# Mutating a minibinder against a bacterial heme NO binding protein

The target was a bacterial heme NO binding protein.

Target sequence: MKGIVFNFLEDVVSNRFGDDTWDDILEDAQVEGVYTTLGNYPDDELFKIVSAASKILHMPCQEVIRFFGQNSIPLMATAHPEFFSAHGNTRAFILALNTIIHPEVRKLYPDAQVPVFEFDTSSSNQLIITYSSPRKLCRFAQGLIEGTAAYFGETIELQHLACMQQGDPACILQVVFSTTSDQKEGK

Starting binder sequence: GRPNKMAIAMFLGMIPDEKMREELFERFTKGFSPEEREKVREYYEFFYGGFYESDELERLEEEEASQ

Predicted starting complex, target first:
């Protein structure tokens, strides 16, 4: 695992909860916590930090992973705004993955070695994302989508239609984009 | 059209096999400047770390459910 992963985790925690919280997490995880961006570190240090953060922040581990995905986006956008400037909204940004996964890539790796994405784009106010993988990627992916929506100033509702309830290797995410609506009826 | 650097980084981060990641990295970043390639690599390493947790997340959820 590259040190940059841990540097992002530190920045996310310190920005939200302060440096003392990050120090408490490192102490509970029993790791030295000295990470240089280009350094290589044992993968299990990430697990130890996530488990410690779960205890200290009073969040299930899956919510910690979602939190990291969500709060990493504004840090990336501040450091490298050019990565986001090509798209005007979250829907377009997510659909950019569809342009990467094309027949040429599938010819190189004909078996299920690469993620396969399917997008239901039939409604302009939602996106249904199906990705087929031997592993569930749902929590981090959810966080990334939520963080991207916040970056573009968009309100979304995100539901897991398949991977949380059935244990299937496929994840199905429904993302509903709320626009400003005069039909909101909260009286 | 023009490949989105963040979409490249996210996609590469989902691939568990290192040889496959490096081969696709070279394909997707062909013609990028050295500075652009470094930025893409930096972020795909971050996404790889976040997606590493897919196996650990499933294991931890099973442990919580069995409490």
């Amino acid at each position: 695992m590259k040190g940059i992963v841990f540097n992002f985790l530190e920045d996310v925690v310190s920005n939200r909860f302060g440096d003392d919280t990050w120090d408490d997490i490192l102490e509970d995880a029993q790791v030295e916590g000295v990470y240089t961006t280009l350094g290589n570190y044992p993968d299990d240090e990430l697990f130890k930090i996530v488990s410690a953060a779960s205890k200290i922040l009073h969040m299930p581990c899956q919510e910690v992973i979602r939190f990291f995905g969500q709060n990493s986006i504004p840090l990336m956008a501040t450091a490298h705004p050019e990565f986001f400037s090509a798209h005007g909204n979250t829907r377009a940004f997510i659909l950019a993955l569809n342009t990467i996964i094309h027949p040429e890539v599938r010819k190189l790796y004909p078996d299920a070695q690469v993620p396969v994405f399917e997008f239901d784009t039939s409604s302009s106010n939602q996106l249904i994302i199906t990705y087929s993988s031997p592993r569930k990627l749902c929590r981090f992916a959810q966080g990334l989508i939520e963080g991207t929506a916040a970056y573009f100033g968009e309100t979304i509702e995100l539901q897991h239609l398949a991977c949380m309830q059935q244990g299937d290797p496929a994840c199905i995410l429904q993302v509903v984009f709320s626009t400003t609506s005069d039909q909101k009826e909260g009286k | 059209g023009r490949p989105n650097k963040m979409a490249i980084a996210m996609f590469l981060g989902m691939i568990p096999d290192e040889k496959m990641r490096e081969e696709l990295f070279e394909r997707f970043t062909k013609g990028f400047s050295p500075e652009e390639r470094e930025k893409v690599r930096e972020y795909y390493e971050f996404f790889y770390g976040g997606f590493y947790e897919s196996d650990e997340l499933e294991r931890l959820e099973e442990e919580e459910a069995s409490q």

Every structure and binding outcome here comes from computational prediction, with none measured.

## Aromatic contacts across the three helices

Round 1 tested F11Y+L24K+Y43H, and predicted binding decreased from the baseline, initially the starting design. Binder Phe11 had rested on target Ile100, Ile101 and Phe117, and binder Leu24 on target Val105 and Tyr109. Binder Tyr43 had lain against target Phe8, Met76, His80 and Phe83, hydrogen bonding to His80. Added polarity may have suited these greasy patches poorly, but the mutant's placement was too uncertain to assign blame.

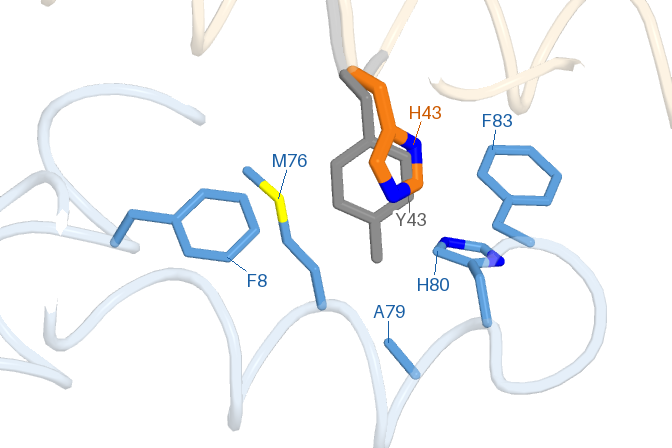
Y43H near target Phe8, Met76, His80 and Phe83, with the old side chain gray, the new one orange and target residues blue. Here and below, any dashes link polar atoms that lie close in one sampled model; the text goes by what most predictions agree on, which may be fewer bonds.

In round 2, our calculations indicated that F47L was neutral toward complex formation. Leucine at this position in the binder's third helix kept phenylalanine's contacts with target Met76, Phe140 and Leu144, suggesting that a ring was not essential. The baseline stayed.

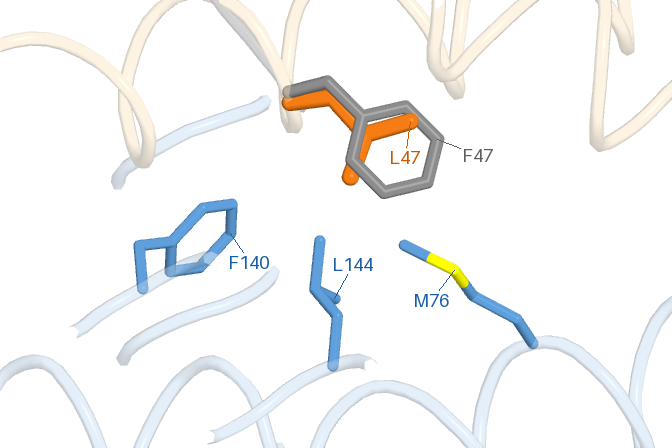
F47L beside target Met76, Phe140 and Leu144.

Round 3 introduced F51R, and predicted affinity diminished. One turn farther along, binder Phe51 had packed against target Leu137, Phe140 and Leu144. Arginine kept only Leu137 and brought its positive charge close to target Arg135. Lost packing and repulsion probably both contributed, and the mutation was dropped.

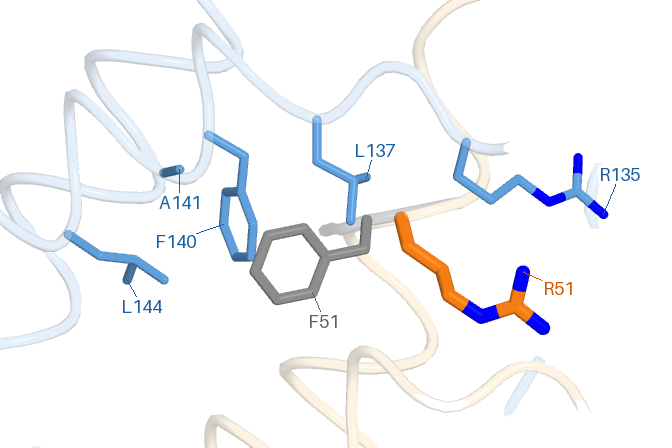
F51R among target Arg135, Leu137, Phe140 and Leu144.

I'd call round 4's M6L+E42F neutral for predicted binding. In the first helix, binder Leu6 retained methionine's contacts with target Phe83, Phe84 and Phe93 but lost Met76. In the third, binder Phe42 touched target Ile4, as glutamate had, and added Thr37. Small gains and losses may have cancelled, and neither mutation was kept.

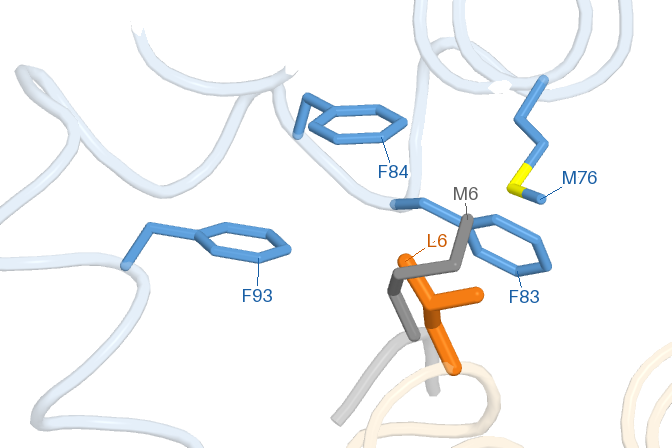
M6L with target Met76, Phe83, Phe84 and Phe93.

The computed outcome for E45I+F46T+E58W in round 5 was a loss against the baseline. Binder Phe46 had nestled among target Phe8, Ser72, Met76 and Phe140, whereas the small, polar threonine only grazed Ile4 and Val5. Binder Ile45 lost glutamate's contact with target Lys2, binder Trp58 settled against target Arg135 and Lys136, and the binder shifted. Removing the well-surrounded ring was a plausible cause, though it was not tested alone.

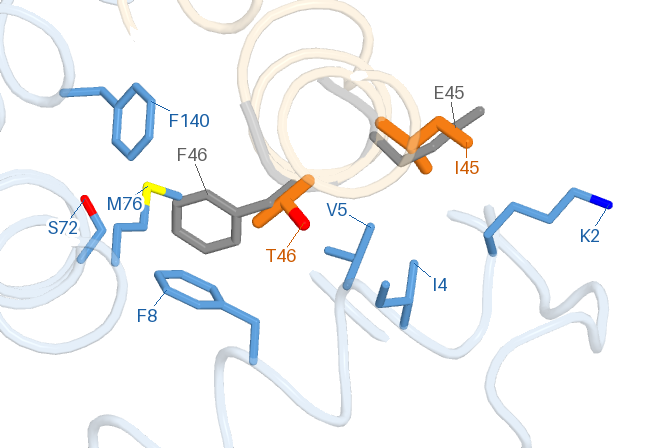
F46T and E45I near target Lys2, Ile4, Val5, Phe8, Ser72, Met76 and Phe140.

## The N-terminal loop and the second and third helices

Round 6 tested N4S, and predicted binding increased. Asn4, in the binder's opening loop, had touched and hydrogen bonded to target His87. Serine bonded to His87 through its backbone and packed against target Phe84, while binder Met6 gained a backbone-to-backbone hydrogen bond with target Phe83. The shorter side chain probably let the start of the first helix sit more snugly. N4S entered the baseline.

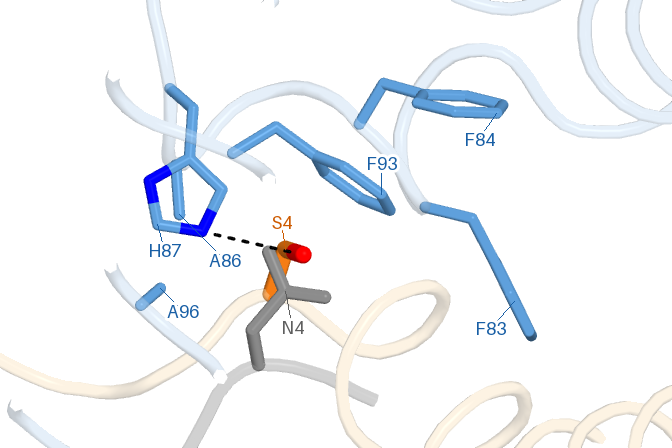
N4S beside target Phe83, Phe84, His87 and Phe93.

For round 7, the calculations indicated that E23I+E58Q neither favored nor disfavored the complex. In the second helix, binder position 23 traded a hydrogen bond to target Tyr109 for nonpolar contact with it. Binder Glu58 had no consistent partner, and glutamine merely brushed target Lys136. The baseline was unchanged.

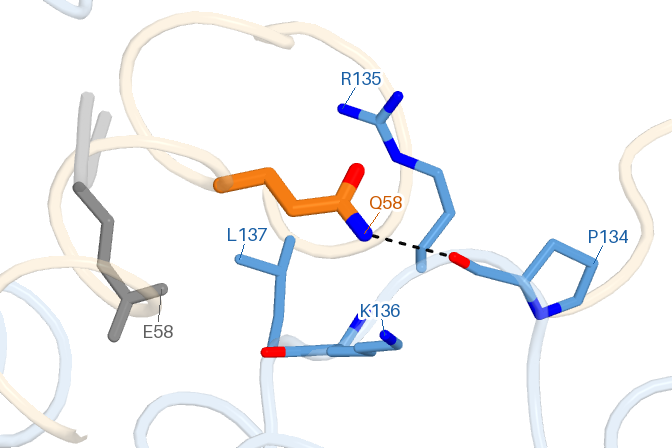
E58Q near target Arg135 and Lys136, with the old binder superimposed on the new pose.

With F47N in round 8, predicted affinity fell below the baseline. Binder Phe47 had by then contacted target Ile73, Met76, Phe140 and Leu144, and asparagine kept only Phe140. Since leucine had been tolerated, the site appeared to need nonpolar bulk, which a short amide could not supply. Phenylalanine stayed.

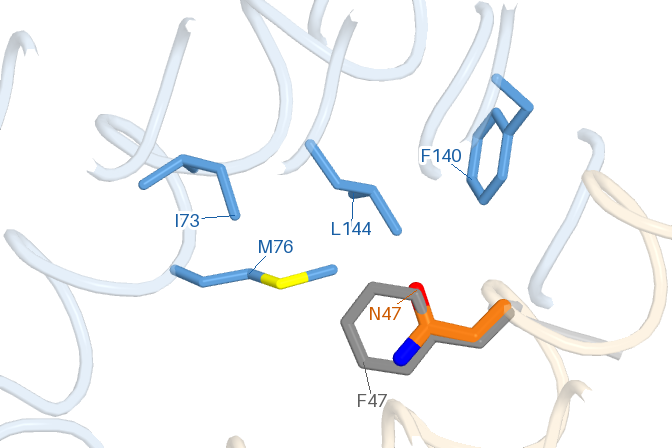
F47N facing target Ile73, Met76, Phe140 and Leu144.

## The middle of the third helix and its neighbors

I'd call G50M+E56N, from round 9, a predicted winner for binding. Binder Gly50, lacking a side chain, had only skimmed target Leu137 and Phe140. Methionine reached target Leu9, Ile65, Phe68 and Phe140, while binder Asn56 gave up most of glutamate's contact with target Phe47. Filling hydrophobic space with a flexible, helix-friendly residue seemed the likelier explanation, although the mutations were never separated. Both were carried forward.

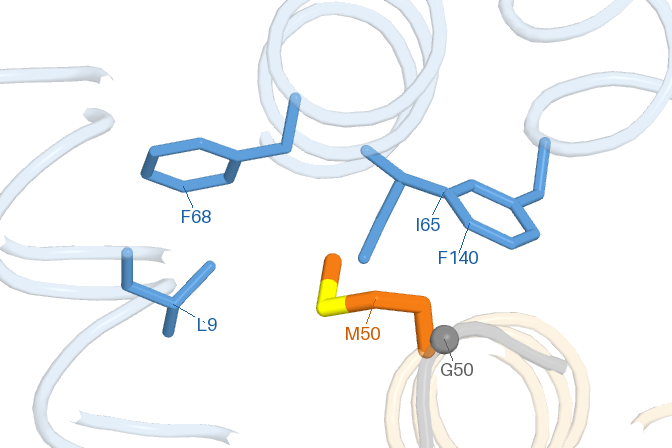
G50M among target Leu9, Ile65, Phe68 and Phe140.

The predicted outcome for L24F+K39R+S54D in round 10 was a gain over the baseline. Binder Ser54 had made a backbone hydrogen bond to target Gln62. Aspartate instead formed a salt bridge with target Arg139, hydrogen bonded to the backbone of Arg139 and Phe140, and touched Ile65 and Leu137. Those backbone partners lie at the start of a target helix, where exposed amide groups typically welcome a negative charge.

Binder Phe24 kept leucine's contacts with target Val105 and Tyr109, and binder Arg39 added a hydrogen bond to target His80 while preserving lysine's packing on His80 and Phe83. Binder Glu58 also paired with target Arg139. Position 54 changed its contacts most, but the credit belonged to the trio, and all three entered the baseline.

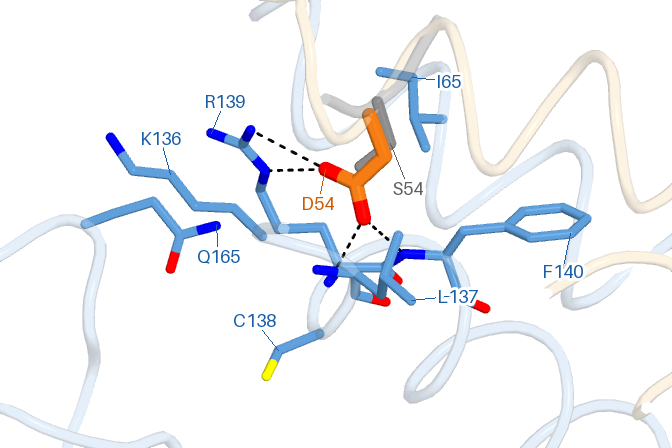
S54D with target Ile65, Leu137, Arg139 and Phe140.

## The flanks of the interface

Round 11 tried I15T+V40Y, and predicted binding decreased. In the loop after the first helix, binder Ile15 had made glancing contact with target Arg135, which threonine did not maintain. Binder Tyr40 leaned on target Phe83, as valine had. Binder Ser4 lost its bond to that residue's backbone and its contact with target Phe84, so the larger ring may have disturbed the neighboring loop, though the cause remained uncertain. Both mutations were discarded.

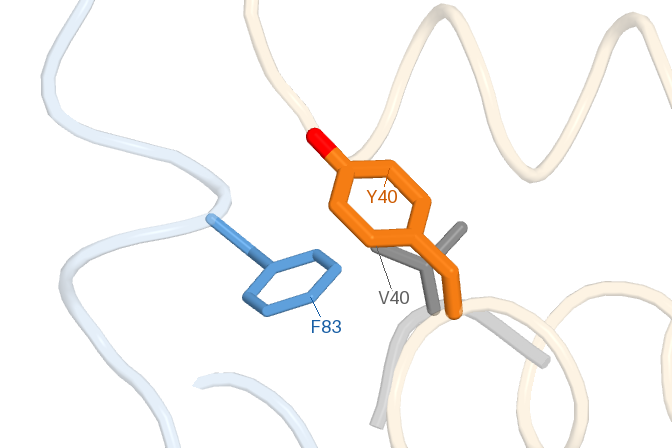
V40Y beside target Phe83.

Our calculations for round 12 indicated that F24W+E58A was neutral toward the complex. Binder Trp24 covered the same target residues as phenylalanine, Val105 and Tyr109. Binder Ala58 gave up the salt bridge to target Arg139 and touched Lys136 and Gln165. That bridge appeared dispensable, unless other changes compensated, and the baseline stood.

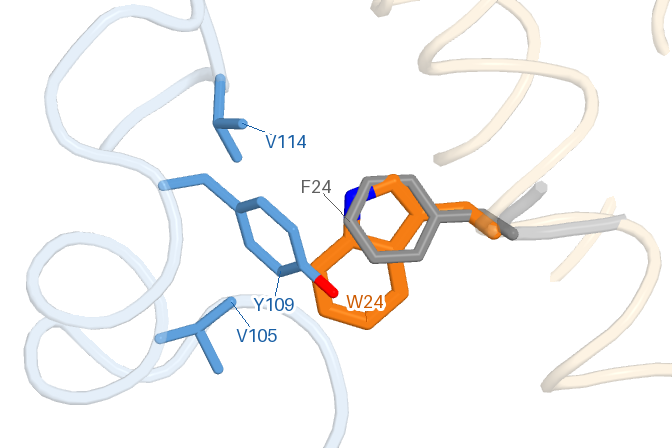
F24W near target Val105, Tyr109 and Val114.

Round 13 made R27A, and modelled affinity diminished. Arg27, in the binder's second helix, had lain against target Leu108, which alanine could not reach. Arginine's long aliphatic stem probably supplied useful packing, and in some earlier models its tip had paired with target Glu104. Arginine was retained.

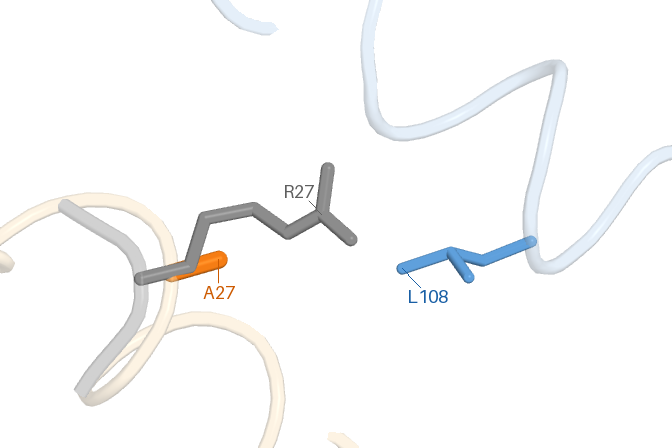
R27A opposite target Leu108.

## The far end of the third helix

I'd call L60V, in round 14, a loser for predicted binding. Binder Leu60 had rested on target Phe47, but valine made no lasting contact. Nearby, binder Glu53 and Asp55 lost hydrogen bonds to the target backbone. Valine is shorter and less suited to helices, and either property could have loosened this end. Leucine stayed.

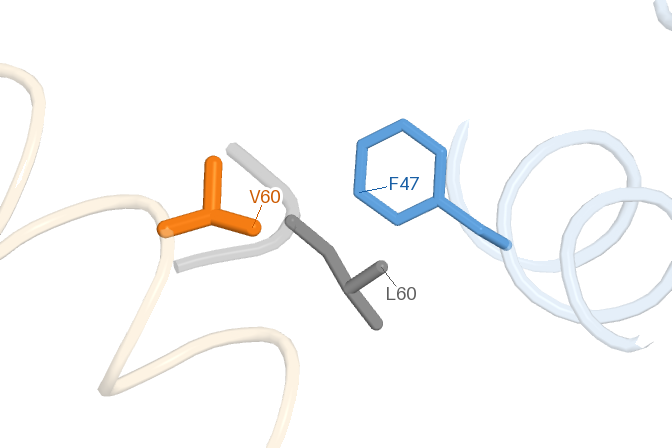
L60V opposite target Phe47.

The computed outcome for E45D+E53D in round 15 was a large loss against the baseline. Binder Glu53 had stretched across target Leu46, Phe47, Val50 and Ile65 and hydrogen bonded to the Phe47 backbone, whereas aspartate touched only Leu46. Binder Asp45 kept target Lys2 but lost Ile4. Both mutations preserved charge while removing one carbon, which pointed to reach, and perhaps aspartate's weaker helix preference, as the problem. Neither was kept.

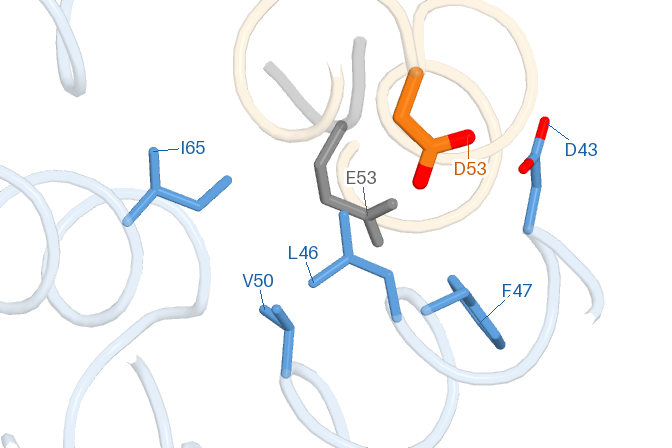
E53D near target Leu46, Phe47, Val50 and Ile65.

## The resulting interface

The best design was the baseline set in round 10, carrying N4S+L24F+K39R+G50M+S54D+E56N. It was predicted to bind far better than the starting design, with a confidently modelled interface.

Final binder sequence: GRPSKMAIAMFLGMIPDEKMREEFFERFTKGFSPEERERVREYYEFFYGMFYEDDNLERLEEEEASQ

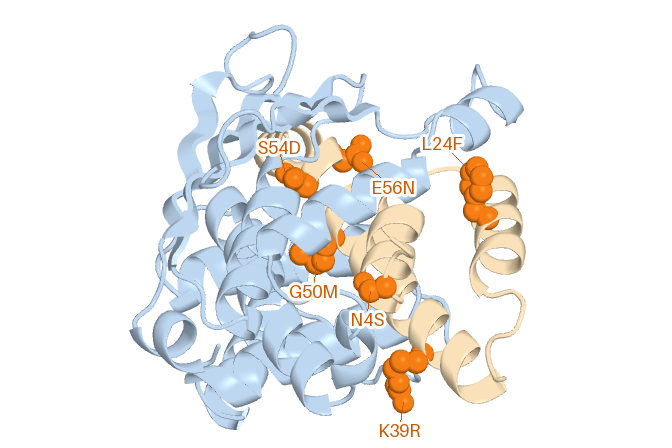
The whole final complex, with the target pale blue, the binder pale orange and side chains that differ from the start as orange spheres.

The predictions favored a hydrophobic core on the binder's third helix, with large nonpolar side chains at 46, 47, 50 and 51 gathered around target Phe140 and Tyr43 beside them. Phenylalanine or leucine served at binder position 47. Binder Met6, Met10 and Phe11 extended the nonpolar surface, and phenylalanine or tryptophan at 24 covered target Val105 and Tyr109.

Around that core, the predictions favored a small serine at binder position 4 and side chains with enough reach at 27 and 60. With less certainty, because they changed alongside other positions, they favored aspartate at 54 facing target Arg139, arginine at 39 and full-length glutamates at 45 and 53. They disfavored small polar residues in the core, positive charge at binder position 51 near target Arg135, and shortening the side chains that bridged to the target's hydrophobic edges.